The starting design is a 121-residue nanobody whose three CDR loops sit against a patch of helix, strand and loop on a bacterial VOC domain-containing protein. All structures and binding effects described here are inferred by computation, not measured.

Target sequence: MPLNRLVIYAGNVVETARFYEKHFGFKATSLPGDRIVELVAQDGGANIMLHQAAKGQRSGQSTVKLVFDVEDVEAFCRQCAENGLEFGAIHNADGYQFANAKDPCQNSISVSSRAFRKE

Starting design: QVQLQESGGGLVQPGGSLRLSCAASGFPMLFYHMSWVRQAPGEGREWVSSINMLTGVTYYADSVKGRFTIARDNVKNTLYLLMDSLKSDDTAVYYCARVEVTRGNNRPDYWGQGTQVTVSS

Here is the predicted structure of the unmutated complex.
């Protein structure tokens, strides 16, 4: 059984949906009467389910990081900056690069070329 | 019960402008992705533009970028296409469509009847 869905509790569901659709290519969907907005992955990977956070629920509490596979970290970060998302410094690791940012819920995210590392 | 009704087509000179409307009944557009698709005489259908009615994220075919603007009015349950700098090769029937989103194949599930746009010198 695959790990196919993640749930994010968001203070602003629509803003969070727009962030992931705009920058990471998800397509946000919902049904009338459903409490969930689902971010449908277009390039493989898990879907993200957005649920309204409880009143007073604090953001940024998870030690989990969402990692997106990109072949060209520098180009992706440059494109995101043009669209209003600033990543931190690009880090060089053993045969790949990565960079970190936060989503609107203060969750840690990164883009990484590790999946494309030549061996 | 799902219905999409396009309007606003007509005859226009090259360089002119038109605004197309698509009124929906039987469902709230807010929860869906909506598209404009056109079909020129003797050709297949060509995707023009889409908008996520919830998030407001817009998408355009390269052939119309900078000239066409997709817009929404969730209060009126209406989708718009503002077409500027029209060319003769924009002549087509323009369809409004509701899109079913899946993990890599996003297909229209409901279509309107279309509105004719003719760009002629």
């Amino acid at each position: 059984m695959p790990l196919n869905r993640l749930v994010i509790y968001a203070g602003n569901v629509v803003e969070t949906a727009r962030f992931y659709e705009k920058h990471f290519g998800f397509k946000a969907t919902s049904l009338p009467g459903d409490r969930i907005v689902e971010l449908v992955a277009q390039d493989g990977g898990a879907n993200i389910m957005l649920h309204q956070a409880a009143k007073g629920q604090r953001s940024g509490q998870s030690t989990v990081k969402l990692v997106f596979d990109v072949e060209d970290v520098e180009a992706f970060c440059r494109q995101c900056a043009e669209n209003g998302l600033e990543f931190g410094a690009i880090h060089n690791a053993d045969g790949y690069q990565f960079a970190n940012a936060k989503d609107p819920c203060q969750n840690s995210i990164s883009v990484s070329s590790r999946a494309f590392r030549k061996e | 019960q799902v219905q999409l009704q396009e309007s606003g087509g007509g005859l226009v000179q090259p360089g002119g402008s038109l605004r197309l409307s698509c009124a929906a009944s039987g469902f709230p557009m807010l929860f869906y992705h909506m598209s404009w698709v056109r079909q020129a005489p003797g050709e297949g259908r060509e995707w023009v533009s889409s908008i996520n009615m919830l998030t407001g994220v817009t998408y355009y075919a390269d052939s119309v970028k900078g000239r066409f603007t997709i817009a929404r009015d969730n209060v009126k349950n209406t989708l718009y296409l503002l077409m500027d700098s029209l060319k003769s090769d924009d002549t087509a029937v323009y369809y409004c469509a509701r899109v079913e989103v899946t993990r890599g194949n996003n297909r229209p599930d409901y279509w309107g009847q279309g509105t004719q746009v003719t760009v002629s010198s």

CDR2 covers the target's helix. Binder N52, T55 and Y59 hydrogen bond to target E21, and T55 also rests on target A17 and R18. Binder V57 lies across target R18, E21 and K22, while binder L54 meets target V14 and V37.

In CDR1, F31 lies against the target loop from S30 to P32, and binder H33 contacts strand residues K27 and A28 of the target. In CDR3, V101 covers target K27, T29 and V40. Binder T102 and N106 hydrogen bond to target Q42, and binder R103 reaches target G45 and N47.

The first mutant combines T55R and R103F, and under these edits predicted affinity falls far below that of the start. Binder T55 had hydrogen bonds to target R18 and E21, and binder R103 to target N47 and the G45 backbone. The mutant cannot be placed reliably, so its contacts are unknown. Arginine may crowd the helix, and a phenylalanine side chain cannot donate hydrogen bonds, but the two effects cannot be separated.

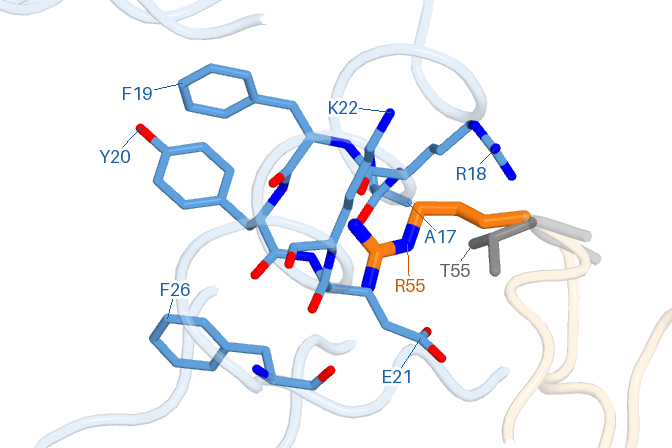
T55R overlaid on the earlier pose, with the old side chain in gray, the new one in orange and target residues, including A17, R18 and E21, in blue. In every panel, a dashed line is a polar contact in that particular model; the text goes by what most predictions agree on, which may be fewer bonds.

With N52S installed in the starting design, the nanobody is expected to be a better binder. The CDR2 serine keeps the hydrogen bond to target E21, but gives up asparagine's packing there and its bond to the target A28 backbone. Binder H33 gains a hydrogen bond to E21, suggesting that the shorter side chain leaves room for the histidine to share the carboxylate. This mutant becomes the best design so far.

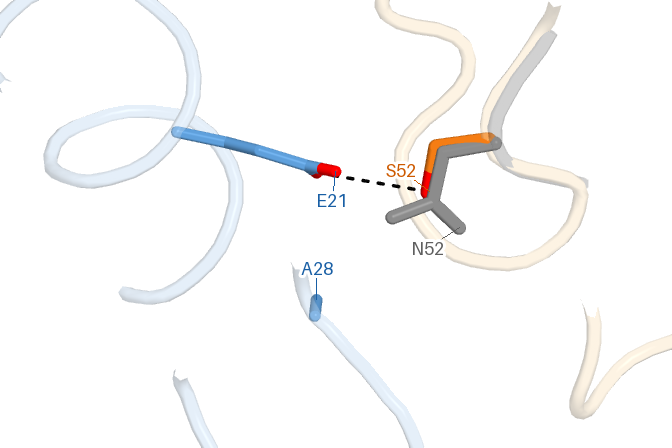
N52S beside target E21 and A28.

Computed against the N52S design, T55S is strongly negative for binding. Threonine nestles among target A17, R18 and E21, bonding to R18 through its backbone and to E21 through its hydroxyl. The serine mutant has no dependable pose. Since serine keeps the hydroxyl, the missing methyl group probably matters, either by filling space against the helix or by orienting that hydroxyl.

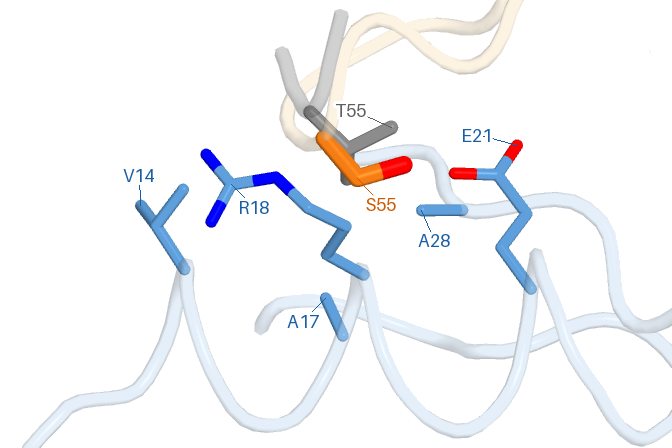
T55S overlaid on the earlier pose, among target V14, A17, R18, E21 and A28.

Under T55V, modelled affinity drops steeply from the best design so far. Valine has nearly the shape of threonine but no hydroxyl to offer target E21, and again no trustworthy placement emerges. Together with the serine result, this suggests that binder position 55 needs both the branched shape and the hydrogen bond.

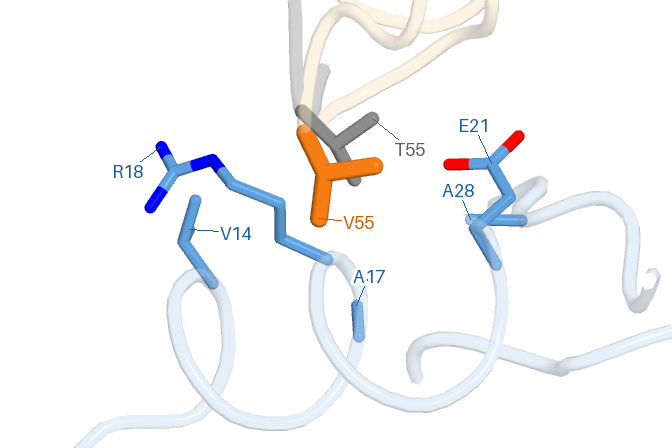
T55V superimposed on the earlier pose, near target A17, R18 and E21.

With N106T in CDR3, the binder is predicted to be about equivalent to the best design so far. Threonine hydrogen bonds to target Q42 just as asparagine does, so a hydroxyl seems able to stand in for the amide. The edit is not carried forward.

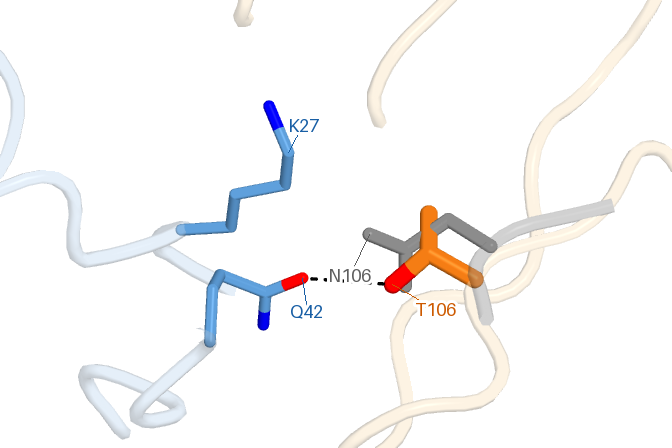
N106T with target K27 and Q42.

F31H and Y59W together, computed against the N52S design, are positive for binding. In CDR1, histidine keeps phenylalanine's packing against target S30, L31 and P32 and adds a hydrogen bond to S30. In CDR2, tryptophan rests on target K27, where tyrosine only grazed target E21, F26 and K27. Binder P28 loses contact with target P32. Either new interaction could explain the gain, and both edits join N52S in the best design so far.

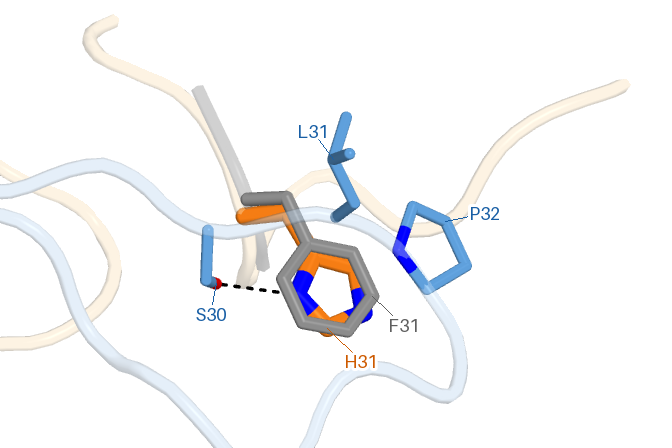
F31H next to target S30, L31 and P32.

Under H31W and V57Y, predicted affinity moves sharply downward. Binder W31 touches target S30 and bonds to it backbone to backbone, but lacks histidine's side-chain hydrogen bond and its contact with target L31 and P32. Binder Y57 covers the same helix residues as valine. Packing gained by binder P28, T55 and V101 does not compensate. The larger rings may fit poorly, though neither edit can be blamed alone.

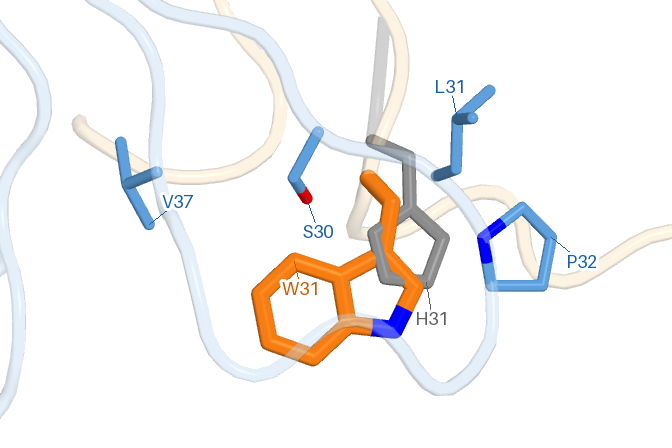
H31W with target S30, L31, P32 and V37.

With V101W and R103N installed, the nanobody is expected to be an inferior binder. Tryptophan keeps contact with target K27 but trades target V40 for Q42. Arginine lay on V40 and bonded to target N47 and the backbones of N4 and G45, whereas the shorter asparagine finds no lasting partner. Binder T102 and N106 also lose their bonds to Q42, and binder H33 its bond to target A28. Added bulk, lost reach or both may unsettle CDR3.

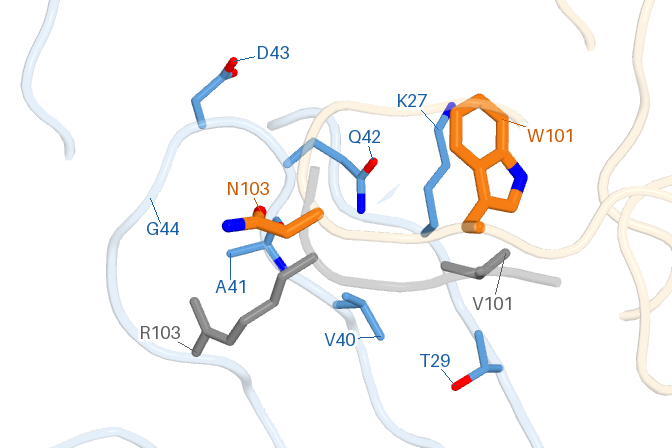
V101W and R103N near target K27, T29, V40 and Q42.

Compared with the best design so far, N106S is computed to be essentially flat for binding. Serine preserves the hydrogen bond to target Q42, as threonine did earlier. This binder position appears to accept several small polar side chains, and asparagine stays.

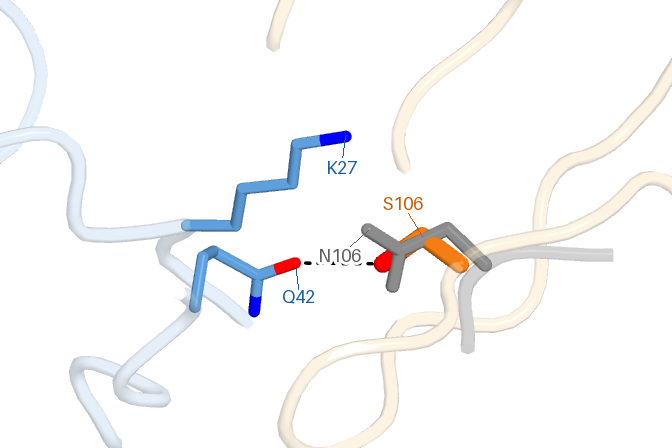
N106S beside target K27 and Q42.

Under T55V, now made in the design carrying F31H, N52S and Y59W, predicted affinity again falls a long way. Threonine here packs against target A17 and R18 and bonds to R18 and E21, while the valine mutant has no reliable pose. The edits at binder positions 31 and 59 apparently cannot make up for the missing hydroxyl.

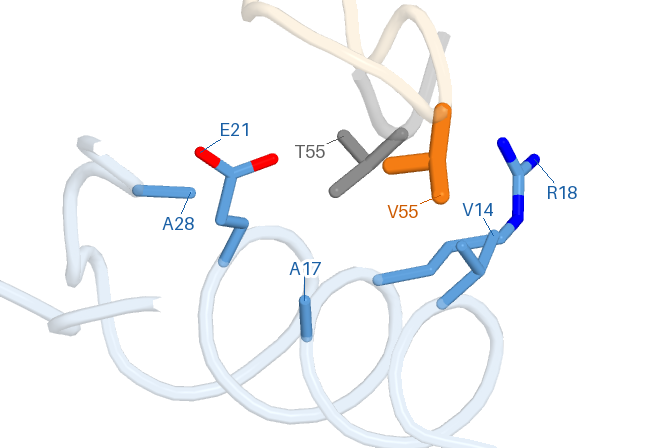
T55V among target V14, A17, R18, E21 and A28.

With H33D in CDR1, the binder is predicted to be far inferior. Histidine lay against target K27 and hydrogen bonded to target E21 and the A28 backbone. Aspartate forms a salt bridge with K27 but also brings its negative charge close to E21. That repulsion and the lost hydrogen bonds probably outweigh both the salt bridge and a regained contact between binder P28 and target P32.

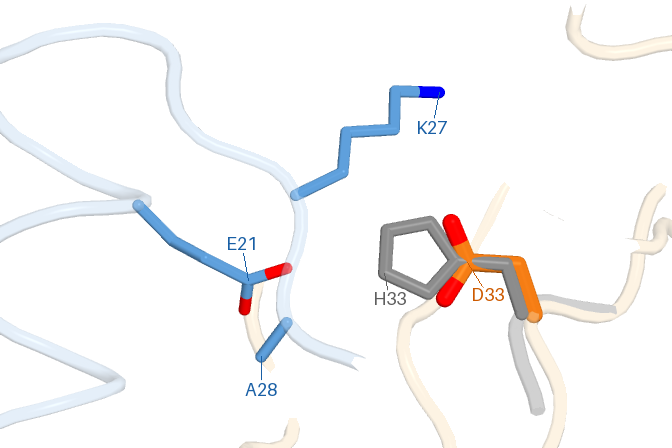
H33D with target E21, K27 and A28.

Computed against the best design so far, V57L leaves binding about level. The CDR2 leucine still touches target E21 and K22 but no longer R18. Elsewhere, binder P28 meets target P32, and binder H31 gains a backbone hydrogen bond with target S30. These changes may roughly cancel, and valine is retained.

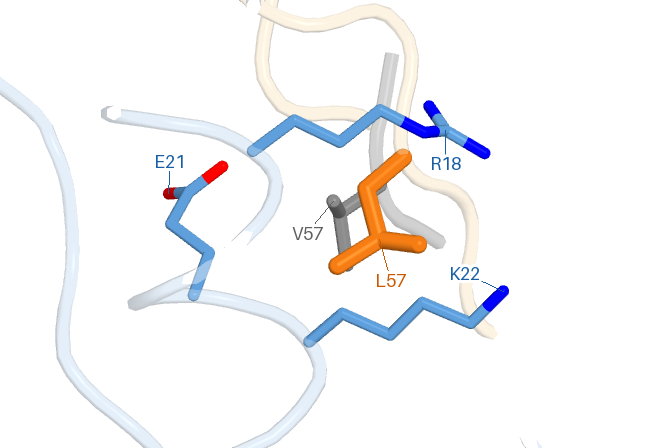
V57L alongside target R18, E21 and K22.

Under L30I and W59Y, modelled affinity moves upward. Neither leucine nor isoleucine at CDR1 position 30 makes steady contact with the target, and the restored tyrosine only brushes target E21, F26 and K27, giving up tryptophan's packing on K27. These direct contacts do not explain the gain. It may be indirect, since binder H31 adds a backbone bond with target S30 and binder T55 adds packing against E21. The best design so far now carries L30I, F31H and N52S.

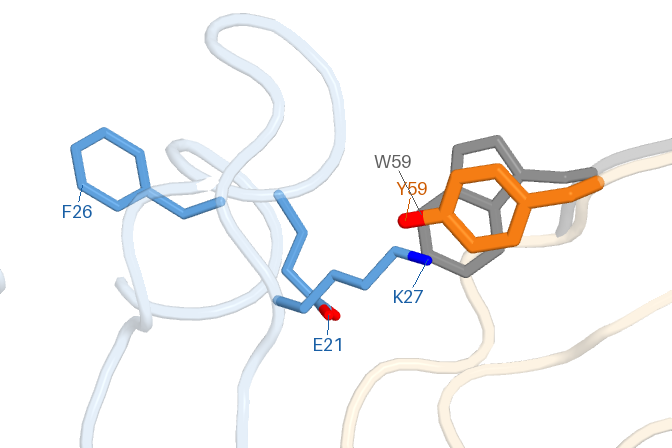
W59Y near target E21, F26 and K27.

With G56S and V101L installed, the nanobody is expected to be a much poorer binder. Serine in CDR2, like glycine, scarcely reaches target R18, while leucine in CDR3 keeps target K27 and T29 but loses V40. Binder M53 gains contact with target A28 through S30, and binder H31 loses its backbone bond with S30 and its packing on target S30 and L31. Either the loss of glycine's flexibility or the longer leucine could be shifting the loops.

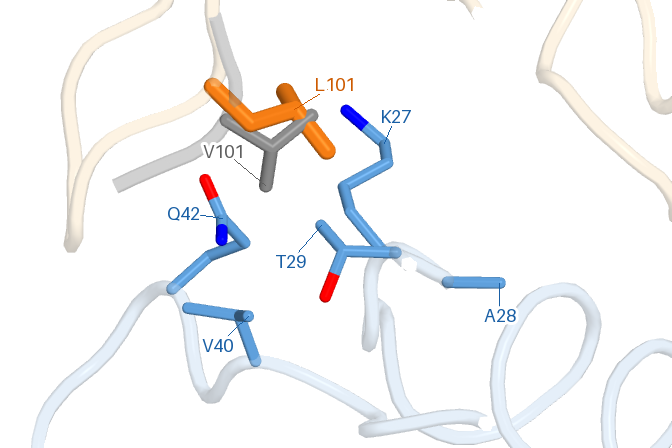
V101L with target K27, A28, T29, V40 and Q42.

Set against the best design so far, S52I is computed to be strongly negative for binding. Isoleucine presses on target E21, K27 and A28 but cannot make serine's hydrogen bond to E21. Binder H33 also loses its bond to E21, and binder V57 its contact with target K22. A bulky nonpolar group probably covers the carboxylate while depriving it of polar partners.

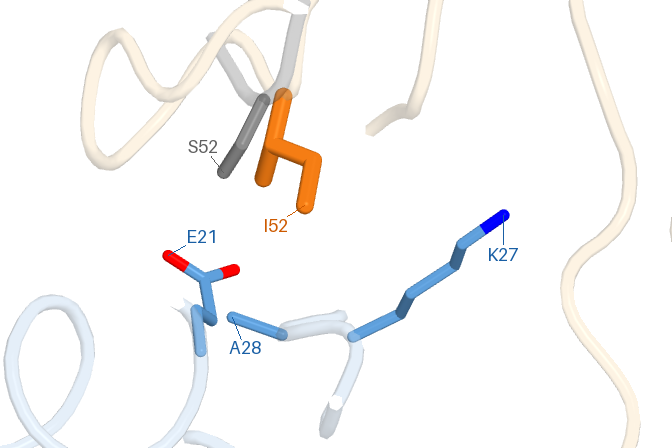
S52I beside target E21, K27 and A28.

Under H33D and V101M, predicted affinity declines steeply. Binder H33 had bonded to target E21 and leaned on K27, and binder V101 had covered target K27, T29 and V40. The mutant's placement is too uncertain to say what replaces those contacts. H33D alone was very unfavorable in an earlier design and may suffice here, so little can be concluded about methionine.

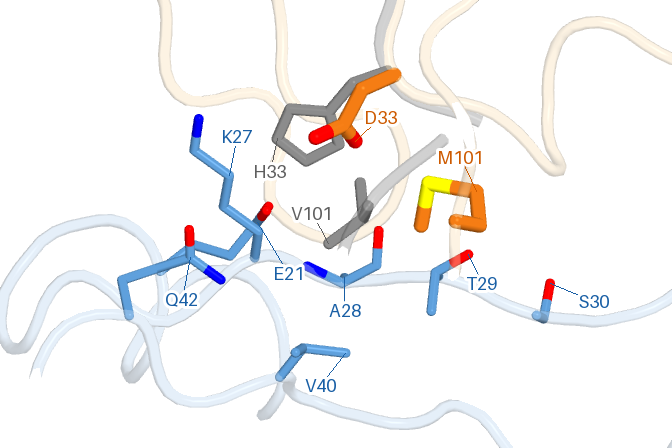
H33D and V101M overlaid on the earlier pose, near target E21, K27, T29 and V40.

With S52N and E100R installed, the binder is predicted to be inferior to the best design so far. Asparagine keeps the bond to target E21 and regains its packing there and its bond to the target A28 backbone. Binder Y59 gains a bond to E21, while binder T55 stops packing against it. CDR3 position 100 has no stable target contact with either charge. The result agrees with the earlier preference for serine, although the charge reversal may contribute.

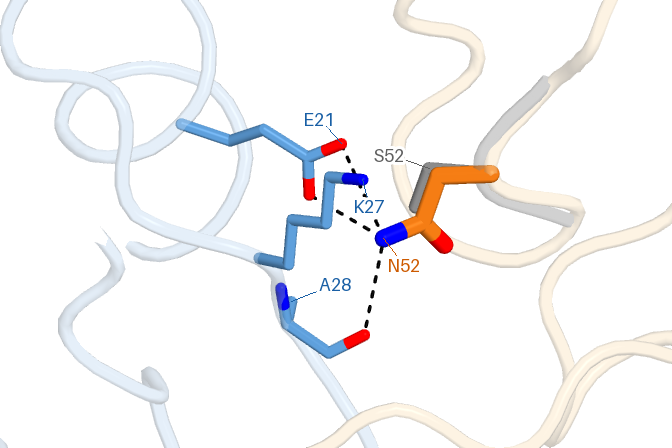
S52N with target E21, K27 and A28.

The best design overall carries L30I, F31H and N52S. It is predicted to bind far better than the start, and its interface is modelled with confidence.

Final design: QVQLQESGGGLVQPGGSLRLSCAASGFPMIHYHMSWVRQAPGEGREWVSSISMLTGVTYYADSVKGRFTIARDNVKNTLYLLMDSLKSDDTAVYYCARVEVTRGNNRPDYWGQGTQVTVSS

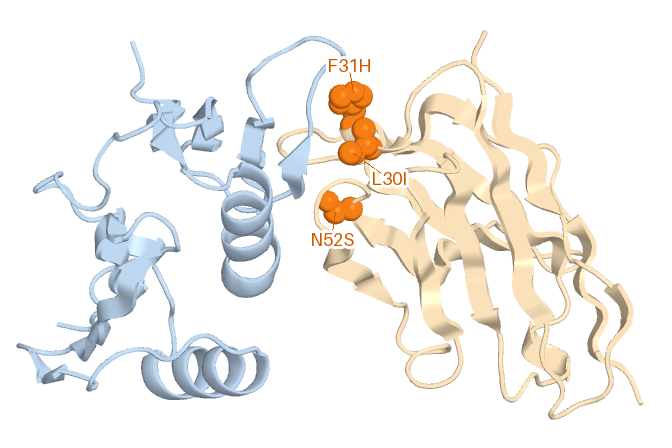
The whole final complex, with the target in pale blue, the binder in pale orange and the side chains changed by L30I, F31H and N52S as orange spheres.

The predictions favor a binder that surrounds target E21 with compact hydrogen-bonding side chains: histidine at 33, serine at 52 and threonine at 55. That threonine appears to need both its methyl and its hydroxyl. Nearby, binder L54 and V57 supply nonpolar packing, with leucine about as good as valine at 57.

Along the target loop from S30 to P32, the favored design has histidine at binder position 31, offering a flat ring and a hydrogen bond, with isoleucine beside it at 30, although neither edit was tested alone. In CDR3 it keeps valine at 101 over the target strands, a long arginine at 103 reaching target G45 and N47, and the backbone of 102 bonded to target Q42. Asparagine, serine and threonine serve about equally at binder position 106.

The predictions argue against an acid at binder position 33, a bulky nonpolar residue at 52 and even close substitutes for threonine at 55. Tryptophan at 31, serine at 56, tyrosine at 57, larger residues at 101 and replacements for R103 also merit caution, though that evidence comes only from paired edits. Added packing or a new salt bridge is not favored when it costs target E21 its hydrogen-bonding partners.